# Side-chain swaps in a nanobody against a cyanobacterial DUF2358 protein

The surface this nanobody covered was a largely hydrophobic patch of helices and loops, bordered by strands and a few charged side chains. It belonged to a DUF2358 domain-containing protein from Cyanophyceae. Every structure and outcome below came from a prediction model, and none was measured in a laboratory.

Target sequence: MDIDAVCDRIRQDYANFPADQSYELYAEDVYFRDPMNEFTGVDQYQEMIGFITRWFQQPRLVLHRLDKTSEQTFETHWTLSWITPLPWRPTVSVPGWTEYCLNDNGQVCSHIDSWHCSRWAVLGQVFGLGNQPHADQTPV

Starting nanobody: EVQLVESGGGLVQPGRSLTLSCAASGFTVSNYIMGWYRQAPGKQRELVAAILNRLDGYADSVKGRFTISRDNAKNSIYLQMNSLRPEDTALYYCAAKLFFGPEPYWGQGTQVTVSS

Predicted complex (target, then binder):
Amino acid sequence: MDIDAVCDRIRQDYANFPADQSYELYAEDVYFRDPMNEFTGVDQYQEMIGFITRWFQQPRLVLHRLDKTSEQTFETHWTLSWITPLPWRPTVSVPGWTEYCLNDNGQVCSHIDSWHCSRWAVLGQVFGLGNQPHADQTPV
Amino acid sequence: EVQLVESGGGLVQPGRSLTLSCAASGFTVSNYIMGWYRQAPGKQRELVAAILNRLDGYADSVKGRFTISRDNAKNSIYLQMNSLRPEDTALYYCAAKLFFGPEPYWGQGTQVTVSS
């Protein structure tokens, strides 16, 4: 599949998130990394999406833009949010971007997430108690 | 029963180091977001360090001086505190929370006093 077709499918995947993801676009041995996780394999990626489907309350993934960066690479910029189960139901919000790389067969072979906010900001939001951390914005 | 037991607090001189320990029972630390909070007299409790999977983070006031770590074999977390300052004087609490769970479990705290 050419990169423009892959990008169109990825836009649809963001709109459907976490449902109806296009796993067939991915190489069987796709490399995945985000600030919390690192693994190889589309089956592991499906398990991660399944975890989000099962455990996140009202997950929302907003795609802000998608930019081609080369003949075989593109990146998305997004915000992932969900509601925590604390009595006042605060929203956790993580702005980030994903770098995608296609192999010679036109499959996604690399999916690398980074955050526009610090690790500290995410950890503080997930704890949800006391003083919220005011983290520097160093990407991981 | 879930329990968190802090140890390793004490009186130390400025510029010295101290290691706090938190032993957990009733759950596995690797499945939780774990953290260290502190509360100085007259101040609100503040998160100073946290760890979840490969992710760790620190408050600006301790970044570069404190290190959180986890030992899954001992079901424990640690806080290595280097270059201690008088303003680090506080009661330090271990906390544990499931990522999507309710409010955290708390330990009883261990006192750290930094003074000449």

Residues are numbered sequentially along each chain, not by an antibody scheme. At the start, binder I33, Y37, L47, A50 and K97 gathered around target F127. The binder's CDR2 loop lay against target M36 and formed salt bridges with target E38 and R119, while CDR3 reached the target's aromatic F51, W55 and F56. Each step was made on the baseline, the best design up to that point, and compared with it.

Step 1. N53G and G57A, both in CDR2, made binding less likely by the model. Binder N53 had only grazed target M36 and N37, and binder G57 had brushed target W120 and L123. The variant could not be placed confidently, and such light contacts did not explain the loss. Neither swap was kept.

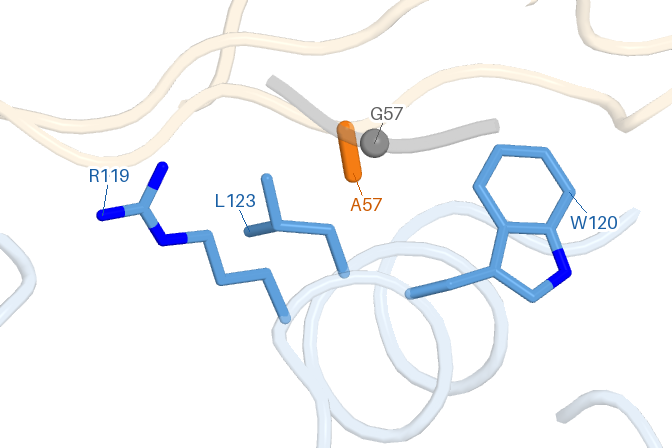
The G57A swap, with the old residue in gray, the new in orange, and target R119, W120 and L123 in blue. Each close-up shows one of several predicted models, with close polar atoms joined by dashes; a bond that most other predictions lack is treated as absent in the text.

Step 2. With I33W in CDR1, the model judged the nanobody far less likely to bind. The isoleucine had rested against V126 and F127 on a target helix. No reliable pose emerged for tryptophan, whose double ring was probably too large for that space, and I33 stayed.

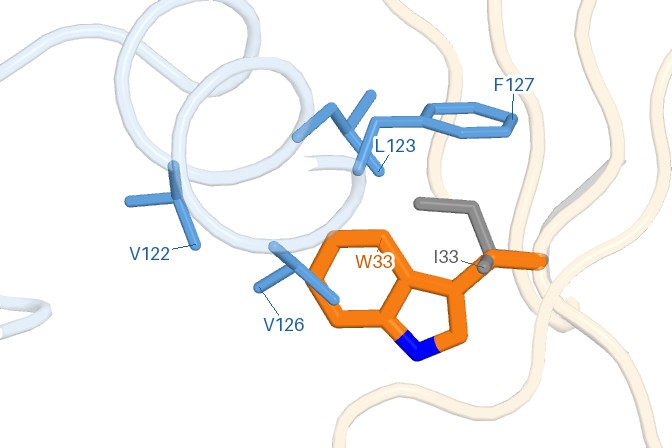
I33W laid onto the earlier design's pose, with target V122, L123, V126 and F127.

Step 3. Y58I in CDR2 and K97R in CDR3 together left binding far less likely in the prediction. Binder Y58 had skimmed target W120, whereas binder K97 had lain against target F127 and hydrogen-bonded to the backbone of V126. Arginine's broader tip may have fitted poorly, but the pose was uncertain and neither swap was isolated. Both were dropped.

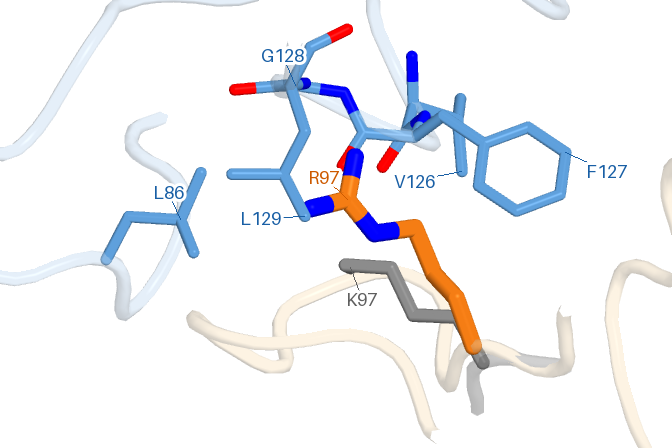
K97R overlaid on the earlier design's pose, near target L86, V126, F127 and L129.

Step 4. The model rated L55W with P104L less likely to bind. Binder L55, in CDR2, had nestled among target P35, M36, W115, R119 and L123, while P104 in CDR3 had hardly reached target F127. Crowding at binder position 55 was a plausible cause, though no dependable pose confirmed it. The baseline held.

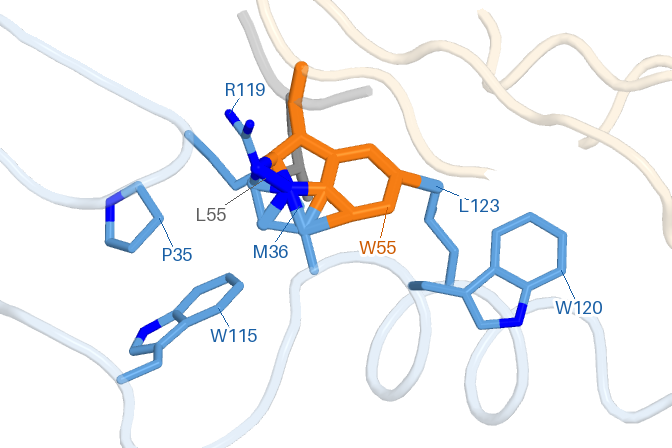
Binder L55W among target P35, M36, W115, R119 and L123.

Step 5. Combining R54K in CDR2 with F99W in CDR3 made predicted binding far less likely. Binder R54 had formed a salt bridge with target E38, and binder F99 had sat among target M36, F56, W82 and V126. Although each swap preserved its chemical class, the model found no convincing placement, and the pair was discarded.

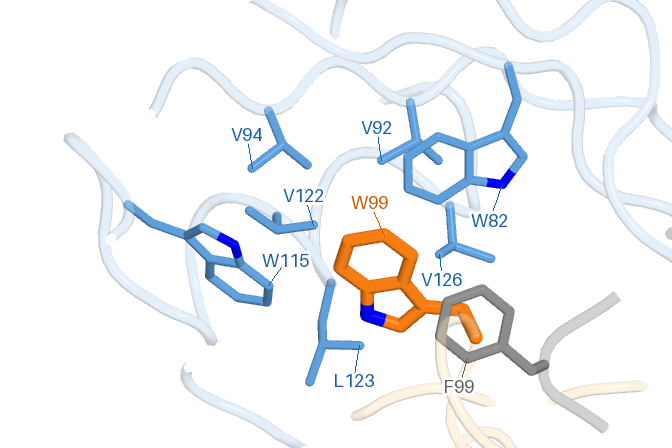
F99W with target W82, W115, L123 and V126.

Step 6. I33T with R54K was less likely to bind, by the model. Threonine put a hydroxyl where isoleucine had met the nonpolar target V126 and F127, and lysine shortened the side chain that had reached target E38. Either could have contributed, and the new contacts remained uncertain. The starting design was still the baseline.

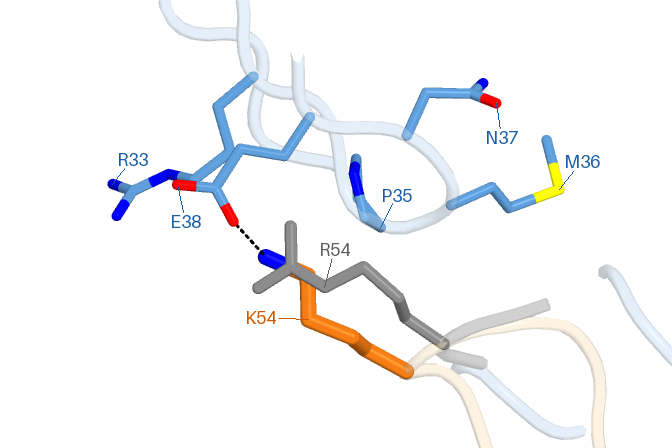
R54K beside target P35, M36, N37 and E38.

Step 7. Y58V and P104Y produced a design the model found far more likely to bind. Binder V58, like the tyrosine before it, only brushed target W120. Where proline had scarcely touched target F127, binder Y104 packed against target L86, F127 and L129 and hydrogen-bonded to the F127 backbone. Binder Y37 also gained target L129, binder K97 traded its hydrogen bond to target V126 for contact with L86, and binder F99 lost target M36. An aromatic ring covering the target's loop leucines seemed the likeliest explanation, although the swaps were not separated. Both entered the baseline.

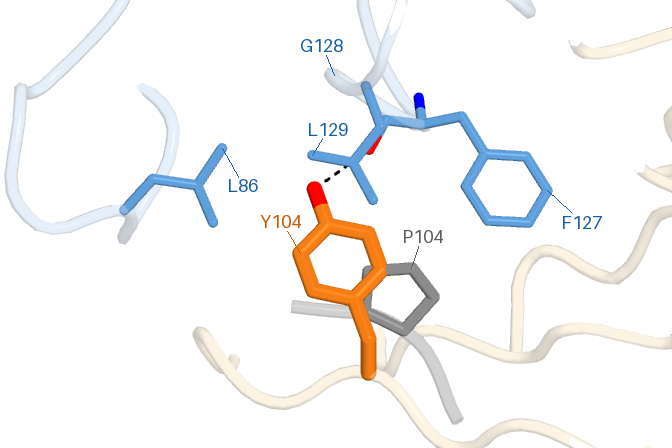
P104Y with target L86, F127, G128 and L129.

Step 8. F99W alone made binding more likely in the model's view. Tryptophan kept target F56 and V126, gave up W82, and added M36 and F51. Elsewhere, binder P102 met target P85 and binder K97 left target L86. The larger ring apparently spanned this hydrophobic region better, and it was carried forward.

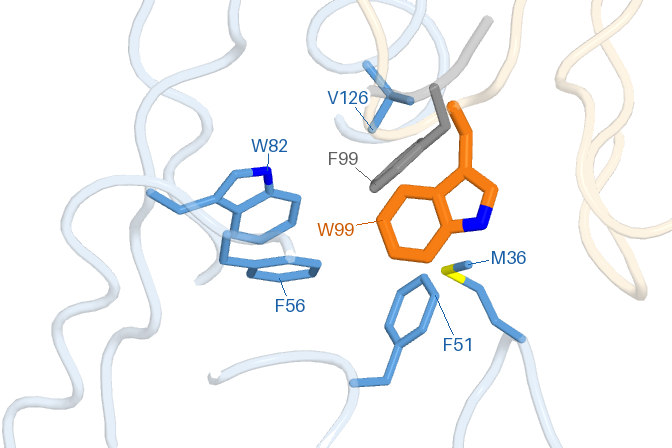
F99W amid target M36, F51, F56, W82 and V126.

Step 9. R54K left the predicted likelihood of binding about the same. Lysine preserved the salt bridge with target E38 and the packing against M36 and N37, while its other packing shifted from E38 to P35. The baseline retained arginine. This variant contained both swaps from step 5, so their cost there evidently depended on the rest of the binder.

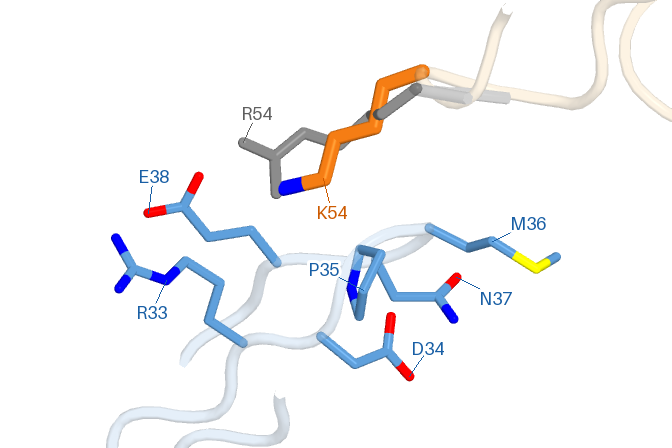
R54K alongside the target stretch from R33 to E38.

Step 10. After L52Y in CDR2, the model considered binding far less likely. Tyrosine touched target M36 just as leucine had, but binder I33, W99 and Y104 lost target L123, F51 and L129, respectively. New contacts from binder L47 to target L129 and binder K97 to target L86 did not compensate. The bulkier side chain may have nudged the whole interface out of position, and it was rejected.

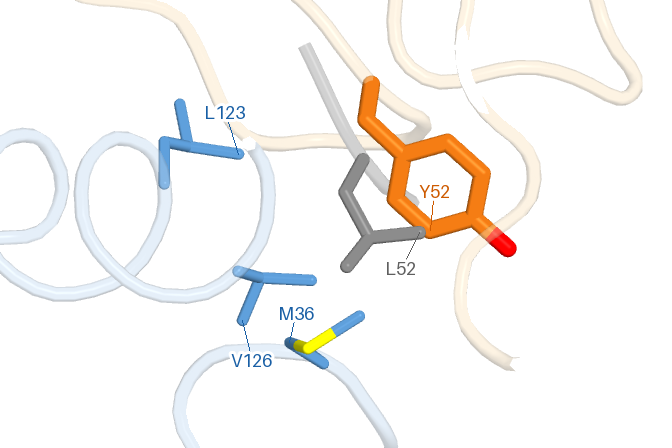
L52Y near target M36, L123 and V126.

Step 11. R54L was about as likely to bind as the baseline, by the model. Leucine lost the salt bridge with target E38 but still lay against M36 and N37, and its backbone hydrogen-bonded to that of M36. A positive charge therefore seemed dispensable in this setting. With no clear gain, R54 stayed.

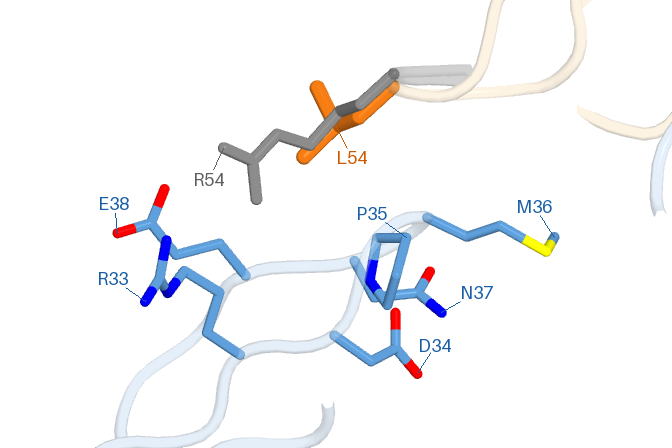
R54L next to target M36, N37 and E38.

Step 12. P102W in CDR3 made no appreciable difference to the modelled chance of binding. Both side chains leaned on target P85, so the larger ring found no new partner, and binder W99 lost target M36. Proline was retained.

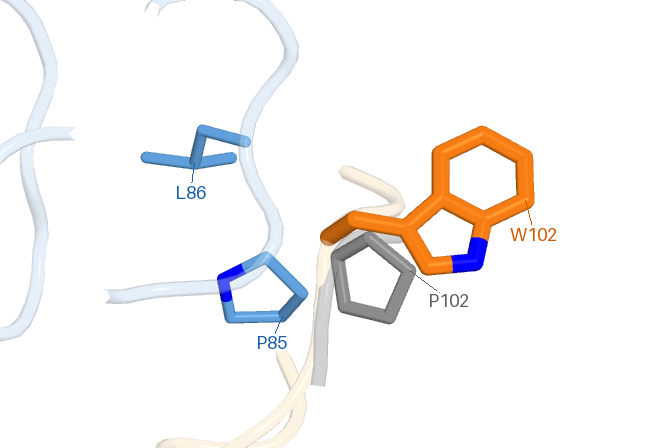
P102W beside target P85 and L86.

Step 13. I33A together with W99I came out less likely to bind in the prediction. Binder A33 kept target F127 but no longer reached L123 or V126. Binder I99 gave up target M36, F51, F56 and V126 and merely grazed P85. Other contacts were gained and lost around them. Both smaller side chains probably left hydrophobic surface uncovered, and neither was adopted.

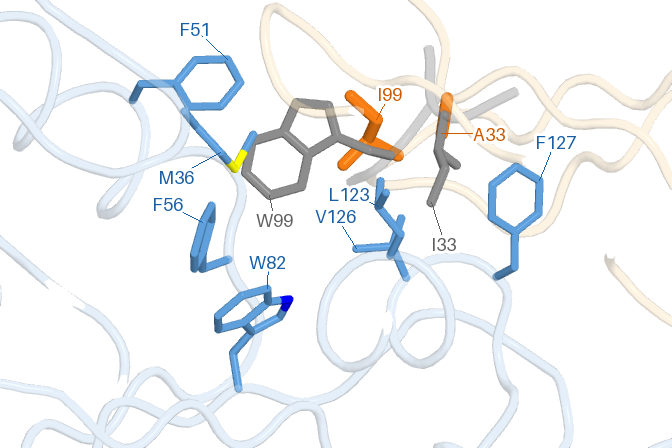
W99I and I33A with target M36, F51, F56, L123, V126 and F127.

Step 14. The model scored I33S with R54V as far less likely to bind, and offered no trustworthy pose. Small, polar serine was a doubtful match for target L123, V126 and F127, which isoleucine had covered. Valine could not reproduce arginine's salt bridge with target E38, but leucine had managed without it. That cast suspicion on serine without clearing valine, and the baseline stood.

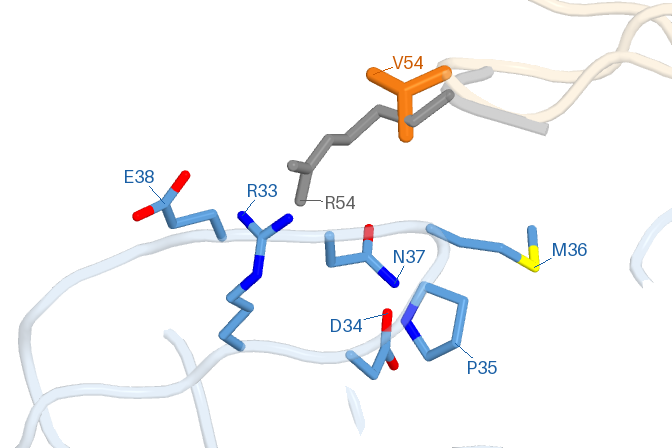
R54V with the target segment from R33 to E38.

Step 15. N53Y and Y104F made the nanobody more likely to bind, according to the model. Binder Y53 settled against target M36, which asparagine had only brushed. Binder F104 kept target L86 and L129 but lost both packing and hydrogen bonding with F127, while binder K97 gained target L86 and L129. The hydroxyl at position 104 thus appeared unnecessary, though the gain could not be assigned to either swap. Both joined the baseline.

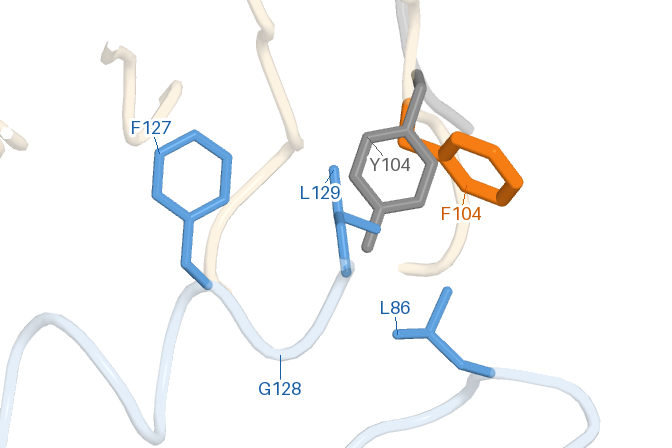
Y104F near target L86, F127, G128 and L129.

Step 16. R54Y left the design far less likely to bind, by the model. In this baseline, arginine hydrogen-bonded to the backbones of target D34 and P35, lay against M36 and paired with E38. Tyrosine yielded no reliable placement and was dropped. Because lysine and leucine had been tolerated, either a rigid ring fitted badly here or arginine mattered more beside the new binder Y53.

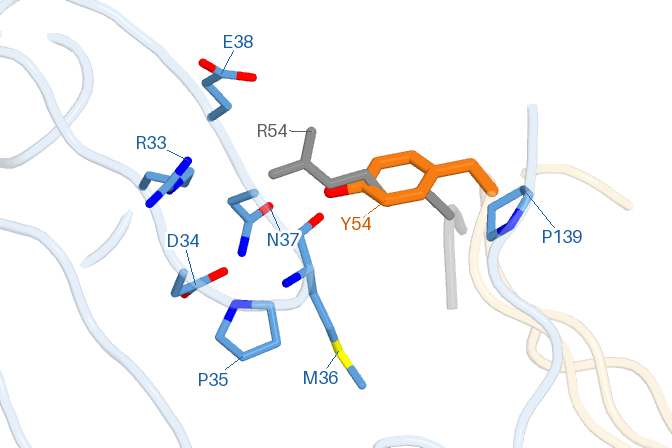
R54Y with target D34, P35, M36 and E38.

Step 17. With A50Y and L52V in CDR2, predicted binding became far less likely. Binder A50 had fitted against target L123 and F127, and binder L52 against target M36. Tyrosine may have overfilled the alanine's space, or valine may have fallen short of M36, but the pose was too uncertain to tell. Neither swap was kept.

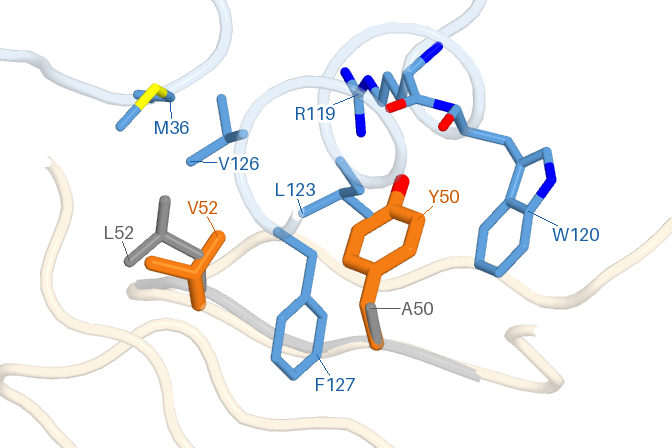
A50Y and L52V superimposed on the earlier design's pose, with target M36, L123, V126 and F127.

The best design was the one from step 15, carrying N53Y, Y58V, F99W and P104F relative to the start. The model found it far more likely to bind than the starting nanobody and was confident in its interface.

Final nanobody: EVQLVESGGGLVQPGRSLTLSCAASGFTVSNYIMGWYRQAPGKQRELVAAILYRLDGVADSVKGRFTISRDNAKNSIYLQMNSLRPEDTALYYCAAKLWFGPEFYWGQGTQVTVSS

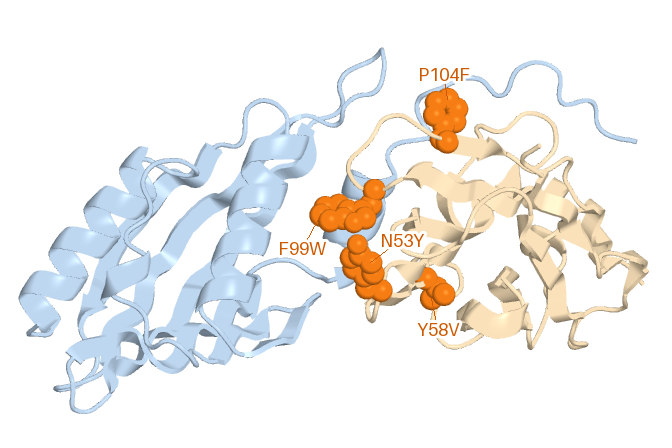
The whole final complex, with the target in pale blue, the binder in pale orange, and side chains that differ from the start as orange spheres.

Overall, the predictions favored close-fitting hydrophobic coverage of this target. Binder I33, Y37, L47, A50 and K97 surrounded target F127, and binder L52, Y53 and L55 covered target M36. Aromatic side chains suited CDR3: tryptophan at 99 faced target M36, F51, F56 and V126, with binder F100 alongside, and tyrosine or phenylalanine at 104 met target L86 and L129. At binder position 54, arginine paired with target E38, though lysine and leucine did about as well on an earlier baseline.

The predictions disfavored large rings at binder positions 33, 52 and 54, each shown by a single swap. Paired swaps gave weaker grounds for avoiding small or polar residues at 33, extra bulk at 50 and 55, arginine at 97 and loss of the ring at 99. Added size was favored where it appeared to cover more hydrophobic surface, and was generally best avoided where a smaller side chain already fitted.